Target, an HTH luxR-type domain-containing protein from Betaproteobacteria: MRHFLASDAVQPSDRWWMAFPQGARFGKADRPALVDALQKADAAPAAVWLSTEYSDWPELLRTVLAQAPAARVVVVSGVPEDREGLRAINEGARAYCHLFAVPEMLQEVAVVVQHGGLWVGPALVARLAAATWSLTASQTPAQGQEDLQQLLSSRELEVAQAVARGLSNKEIAEKLFISERTVKAHLGATFEKLQVRDRVQLVLRLNHGANGHA

Starting binder, a 63-residue minibinder: SNDAEKEKRIEELKKIYLKKAKKKGKSEKDAEKKYDDTIRFAKGLQVSLRIIVELGYYMIAKV

Backbone model:
């Protein structure tokens, strides 16, 4: 996996370079070159480490994902906070962590996002889960679920709803009495029909968009 | 493996969570569902087991 860093604040002696000695850093003036490098890396997925030092970092995040959809974006902050992390995940980042985390942690983040996982702190996980229970606890009747029924087949809907509850492919296969291979096929069709990139974005779409706000 | 140890720890934290929830007068059934659903949600997002252990501690602190 290739590693690209969007930051002016990171120095050659900083821990990021210890984690990724063959990485490439792009400052604010070098953003066109960053996008070009990501597009040339199309044959191999890349990780983009995006510093929140730039006030326009959400725009850059959207640009990176639009221009390089296969990229795994990690948002990094010198002063992490829950609101910033929630924004990053909602905009499609796979991780939110401290820019100066120890090299072993940065490498763990890279492994998690390479495999399509999410790397965030427990408070942020709890906030994401609470959004799910807000739908259940409020007992808001049937709103938003009708849209899913119109877009998805019956089996795709069952799989998508199980994913939204956090079930693994194995657990879904067991619950629905189908193979894991069949679950993956339904997920692939669901991703296409809902125009989401992967499992993480599906979970966020289904738990967030049902009520029309954050 | 480390994963097996972390899974054990998550179950240990569940027992502590339920005990504290019971002391706070919460329904055992609702508390168990909340804990299990939160852990399952985190696993479904492919959050690392290390962070899920931290989530267990976080939930205990907040109940």
């Amino acid at each position: 996996m290739r590693h690209f860093l969007a930051s002016d604040a990171v120095q050659p002696s900083d821990r990021w370079w210890m984690a990724f000695p063959q990485g490439a850093r792009f400052g604010k003036a070098d953003r066109p070159a960053l996008v070009d490098a990501l597009q040339k890396a199309d044959a191999a997925p890349a990780a983009v480490w995006l510093s929140t030092e730039y006030s326009d970092w959400p725009e850059l995040l959207r640009t990176v994902l639009a221009q390089a959809p296969a990229a795994r974006v990690v948002v990094v902050s010198g002063v992490p906070e829950d609101r910033e992390g929630l924004r990053a995940i909602n905009e499609g980042a796979r991780a939110y962590c401290h820019l100066f985390a120890v090299p072993e942690m940065l490498q763990e983040v890279a492994v998690v996002v390479q495999h399509g996982g999410l790397w965030v702190g427990p408070a942020l996980v709890a906030r994401l889960a609470a959004a799910t229970w807000s739908l259940t606890a409020s007992q808001t009747p049937a709103q938003g679920q009708e849209d899913l029924q119109q877009l998805l087949s019956s089996r795709e809907l069952e799989v998508a709803q199980a994913v939204a509850r956090g079930l693994s492919n194995k657990e879904i296969a067991e619950k629905l009495f189908i193979s894991e291979r069949t679950v993956k096929a339904h997920l692939g069709a669901t991703f296409e029909k809902l125009q989401v990139r992967d499992r993480v974005q599906l979970v966020l779409r289904l738990n967030h968009g049902a009520n029309g706000h954050a | 493996s480390n994963d097996a140890e972390k899974e054990k720890r998550i179950e240990e934290l569940k027992k502590i969570y339920l005990k504290k929830a019971k002391k706070k007068g919460k329904s055992e059934k609702d508390a168990e569902k909340k804990y299990d659903d939160t852990i399952r949600f985190a696993k479904g997002l492919q959050v690392s087991l290390r962070i899920i252990v931290e989530l267990g501690y976080y939930m205990i602190a907040k109940v």

The site combines helical target residues, including E108, P122, V125, L128, A129, W133, R199 and V203, with loop residues such as L118, W119 and G166. The binder meets it with its second helix (including R40, F41 and L45), its third helix (including R50, I51, E54, L55 and Y58) and the loop between them. All structures and outcomes here are computed, and none rests on a binding measurement. Each variant is compared with the template, the best design up to that point, which is initially the starting binder. Substitutions always refer to the binder.

## Variant 1: V47L+L55T

V47L+L55T comes out far behind in the prediction. In the template, loop residue V47 packs against target L118 and V125, while L55 in the third helix covers target P122, V125 and A126. The variant cannot be placed reliably. Leucine may crowd the loop, or the smaller, polar threonine may cover the nonpolar patch poorly, but the two effects are not separated.

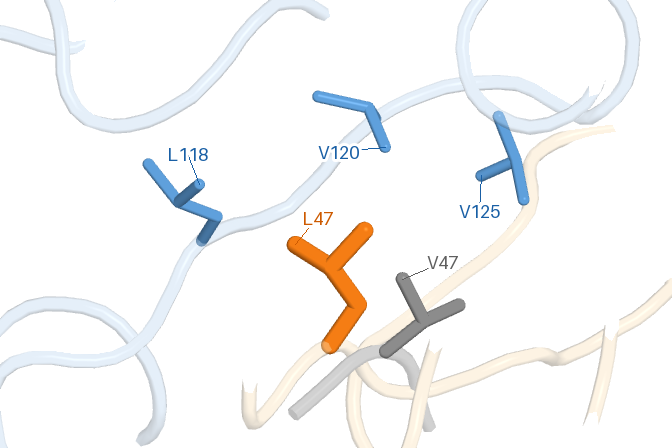
V47L beside target L118, V120 and V125, with the old side chain in gray, the new one in orange and target residues in blue. These views use one predicted model apiece and draw its polar contacts as dashes; the text goes by what most predictions agree on, which may be fewer bonds.

## Variant 2: S48A

S48A is predicted to bind much worse. Loop residue S48 only grazes target L118 and W119, yet the alanine variant has no dependable docked position. Such light contact does not explain the loss; the serine hydroxyl may instead support the loop's shape.

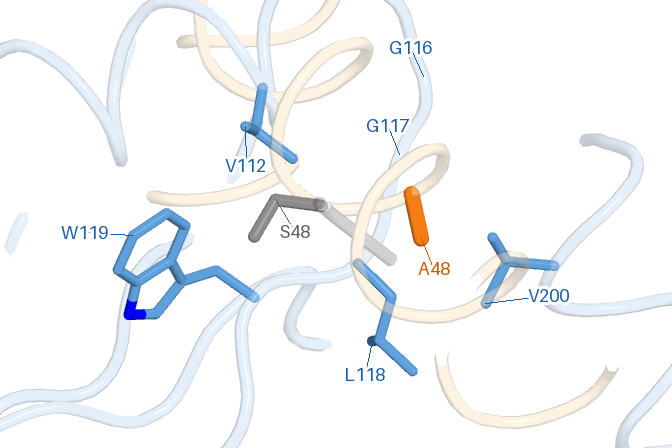
S48A, laid onto the template's pose, with target V112, G116, G117, L118, W119 and V200.

## Variant 3: F41H

F41H is expected to reduce affinity sharply. From the second helix, F41 rests on target L128, A129 and V203, and with histidine the binding mode becomes uncertain. A smaller, more polar ring probably suits these aliphatic side chains poorly.

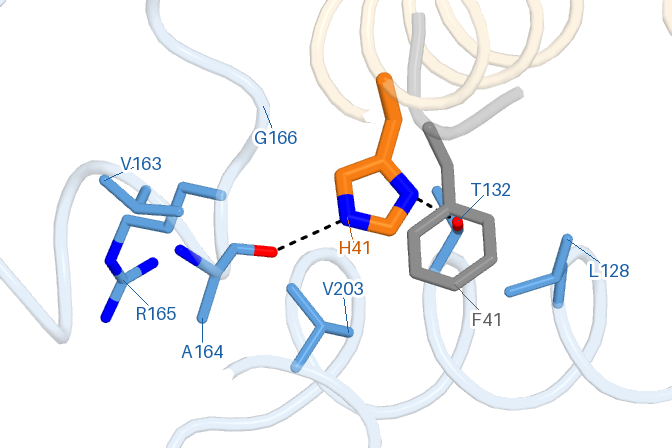
F41H with nearby target residues, including L128, T132 and V203.

## Variant 4: I51M+E54V

The prediction puts I51M+E54V behind the template. Both positions in the third helix keep their partners, M51 lying against target W119 and V54 against target P122. Greater hydrophobicity at 54 brings no new partner, and the contacts do not reveal which substitution is costly.

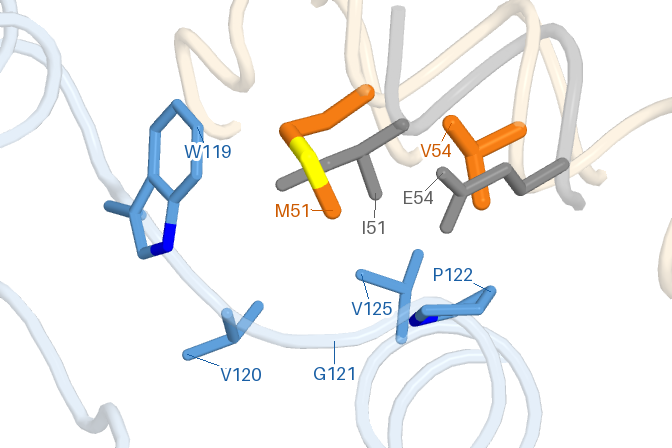
I51M+E54V beside target W119, V120, G121, P122 and V125.

## Variant 5: F41R

F41R is predicted to bind far worse. The packing of phenylalanine on target L128, A129 and V203 gives way to a complex that cannot be modelled with confidence. As with histidine, the likely cause is a polar group, here a charged one, on a nonpolar surface.

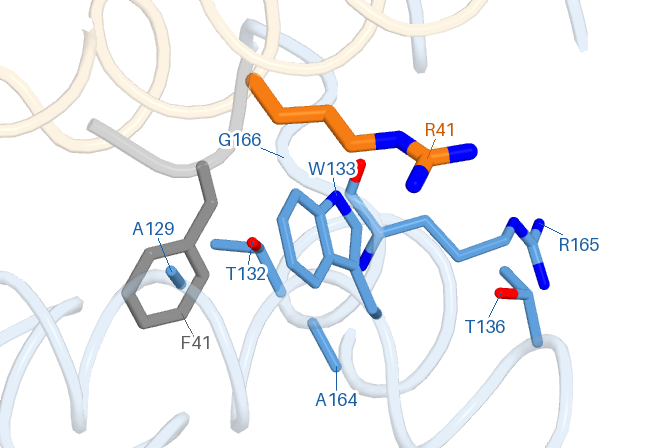
F41R with nearby target residues, including A129, T132 and W133.

## Variant 6: R50Y+Y58I

R50Y+Y58I falls well behind in the prediction. In the template's third helix, R50 forms a salt bridge with target E108, and Y58 lies over target A123 and A126. No reliable arrangement emerges for the variant. Tyrosine cannot supply the charge for the bridge and isoleucine lacks the reach of the ring, so either could contribute.

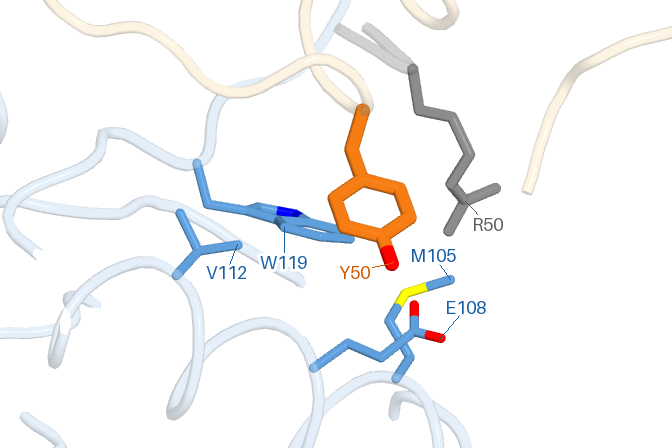
R50Y with target M105, E108, V112 and W119.

## Variant 7: E54K+Y58M

E54K+Y58M comes out about level in the prediction, and the template is kept. K54 packs on target P122 as glutamate does, while M58 contacts target P122 and A123 in place of A123 and A126. Binder K34 loses its contact with target W133. A ring at 58 thus appears dispensable, at least alongside K54, although the substitutions could offset each other.

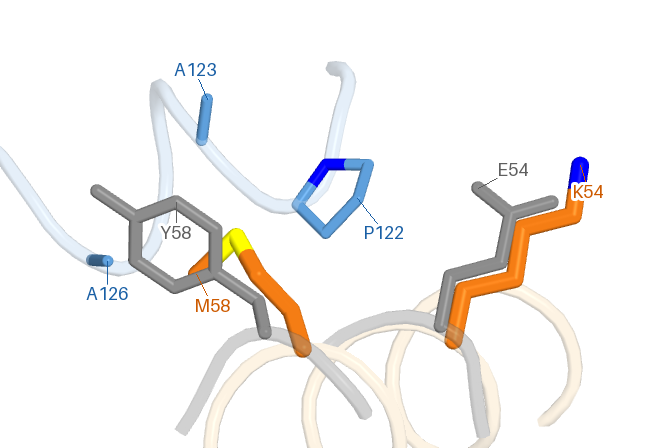
E54K+Y58M beside target P122, A123 and A126.

## Variant 8: I51T

I51T is predicted to bind better and becomes the template. Isoleucine packs on target W119, whereas threonine only brushes target V120 and P122. Elsewhere, binder K33 replaces K34 against target W133. Lighter contact does not by itself explain a gain, but a smaller side chain may let the neighbouring residues settle more comfortably.

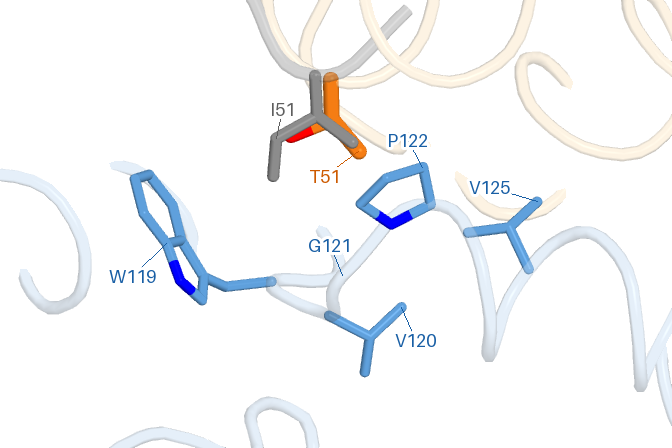
I51T with target W119, V120, G121, P122 and V125.

## Variant 9: D3E+Q46G

D3E+Q46G is expected to enhance affinity, and both substitutions join I51T in the template. Position 3, in the first helix, has no persistent target contact with either residue. In the loop, Q46 makes a backbone hydrogen bond with target L118, while G46 lightly touches target V112, G117 and L118. Binder K33 leaves target W133.

In the new template, the backbone of binder L45 bonds to that of target L118. Glycine's flexibility may ease this fit, but neither substitution is tested alone.

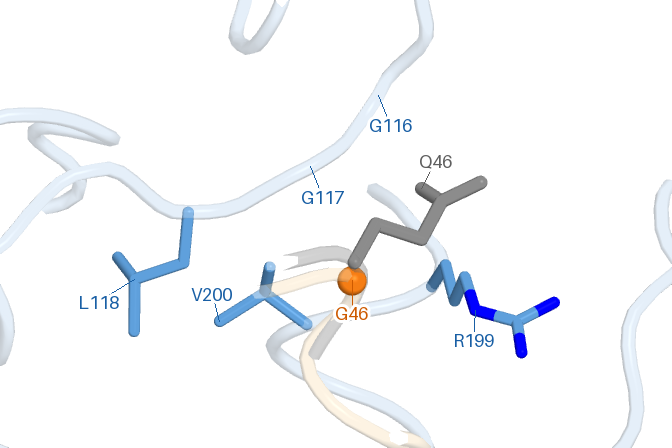
Q46G with target G116, G117, L118, R199 and V200.

## Variant 10: R40Q+L45S

A large drop in affinity is expected for R40Q+L45S. R40, which starts out in a salt bridge with target E171, only skims target R165 and G166 in the current template. L45, besides its backbone bond, packs against target L118, V200 and V203. The variant's placement is unresolved. Serine's inability to fill that hydrophobic space is a plausible cause, though R40Q may contribute.

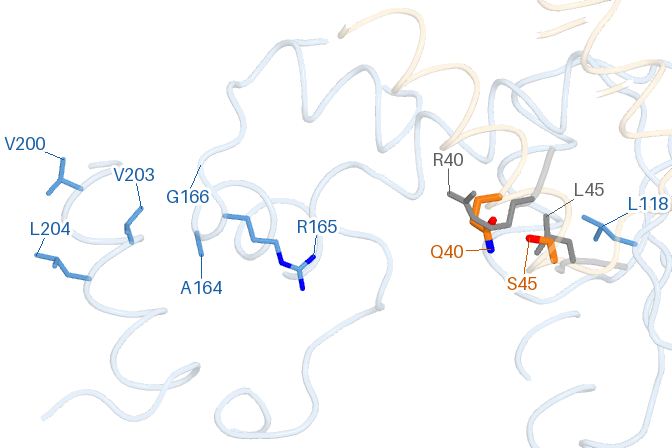
R40Q+L45S with target L118, A164, R165, G166, V200, V203 and L204.

## Variant 11: S48Y

S48Y comes out far behind in the prediction. Serine makes only slight contact with target W119, while tyrosine packs on target V112 and binder T51 gains packing on target P122. The added contacts do not account for the loss. Since both alanine and tyrosine fare badly, the loop may need serine's particular combination of small size and hydrogen bonding.

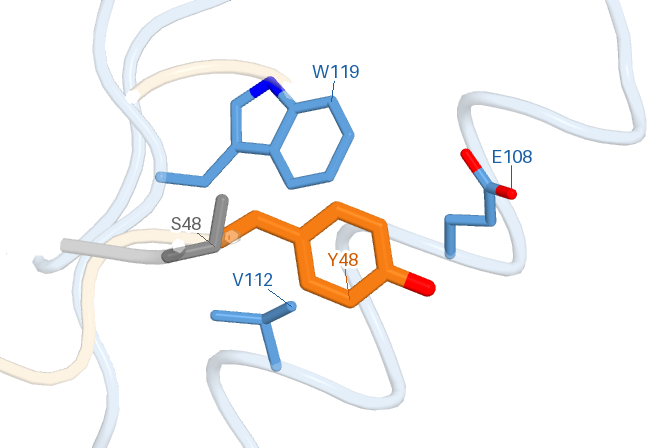
S48Y beside target E108, V112 and W119.

## Variant 12: F41Y+E54A

F41Y+E54A is predicted to bind much worse. Y41 keeps phenylalanine's contacts with target L128, A129, T132 and V203 and adds target N207, while A54 stays against target P122. Burying a hydroxyl could be costly, consistent with the other polar replacements at 41, but removing the carboxylate at 54 could also be responsible.

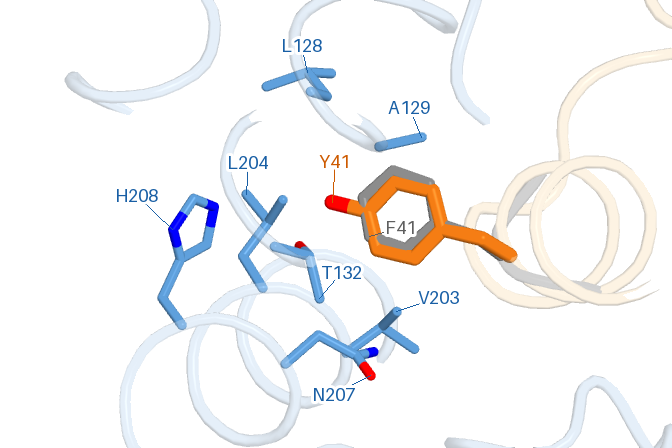
F41Y with target L128, A129, T132, V203, L204, N207 and H208.

## Variant 13: L45K

L45K is expected to reduce affinity greatly. Lysine keeps the backbone bond and packing with target L118 but loses target V200 and V203, and the binder shifts on the target. The backbone bond alone therefore seems insufficient, with this end of the second helix also needing a hydrophobic side chain.

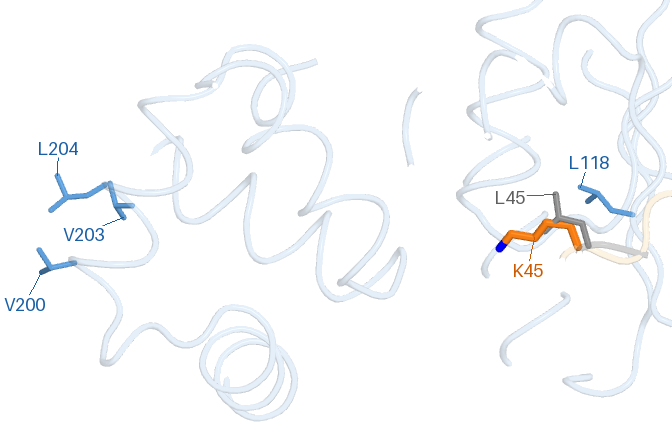
L45K with target L118, V200, V203 and L204.

## Variant 14: E54Q

The prediction places E54Q far behind the template. Glutamine packs on target P122 just as glutamate does, so the contacts leave the result unexplained. Charge may matter, as the neutral valine and alanine also occur in losing variants. However, lysine is tolerated alongside Y58M on an earlier template, so a strict need for negative charge is not established.

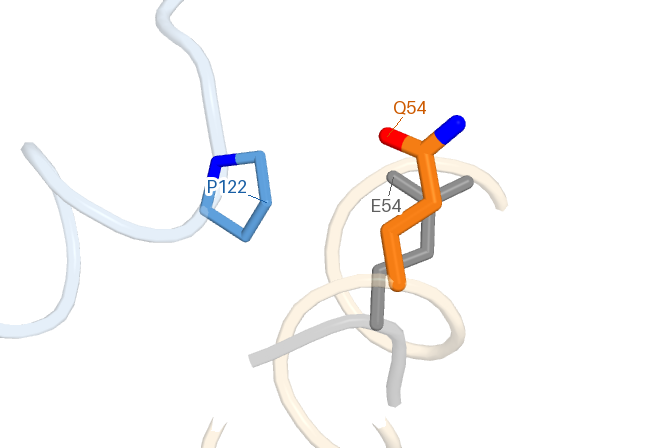
E54Q beside target P122.

## Variant 15: R40I

R40I comes out ahead in the prediction and is carried forward. Where arginine only grazes target R165 and G166, isoleucine packs against target R165. It plausibly lies along the nonpolar part of that residue while removing a positive charge from beside another.

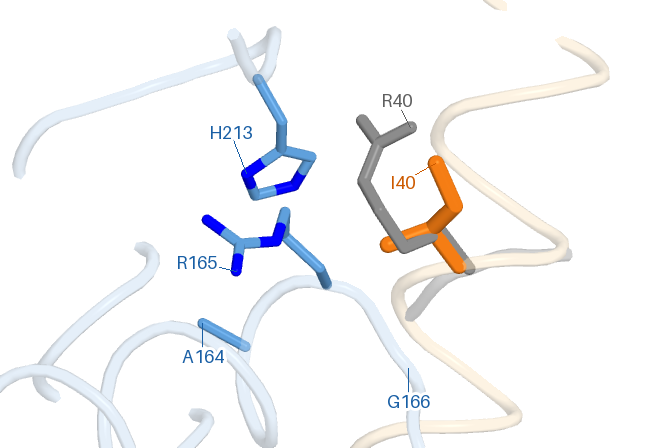
R40I with target A164, R165, G166 and H213.

## The resulting design and the target's preferences

The best design overall carries D3E+R40I+Q46G+I51T: SNEAEKEKRIEELKKIYLKKAKKKGKSEKDAEKKYDDTIIFAKGLGVSLRTIVELGYYMIAKV

It is predicted to bind far better than the starting binder, and its interface is modelled with confidence.

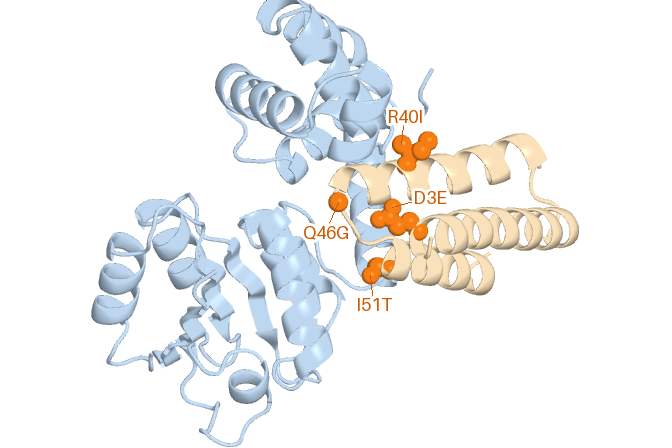
The whole final complex, with the target in pale blue, the binder in pale orange and side chains that differ from the start as orange spheres.

The predictions favor a hydrophobic core built on binder F41 and L45. Phenylalanine at 41 covers target L128, A129, T132, V203, L204 and N207, while leucine at 45 meets target L118, V200, V203 and L204. Backbone hydrogen bonds from binder G44 to target R199 and from binder L45 to target L118 accompany this packing. Binder V47 and L55 extend the nonpolar surface over target V125, and binder R50 pairs with target E108. These three are best retained, although each is tested only within a pair of substitutions.

Around the core, the predictions favor isoleucine at binder position 40, serine at 48, the smaller threonine at 51, glutamate at 54 and glycine at 46, the last tested only with D3E. Position 58 appears to accept tyrosine or, alongside K54, methionine. Binder E7 lies near the like charge of target E171, a possible liability that remains untested.

The changes the predictions argue against are polar or charged side chains at 41 and 45, replacement of S48 and neutralization of E54. At this site, added contacts alone are a poor guide to better predicted binding.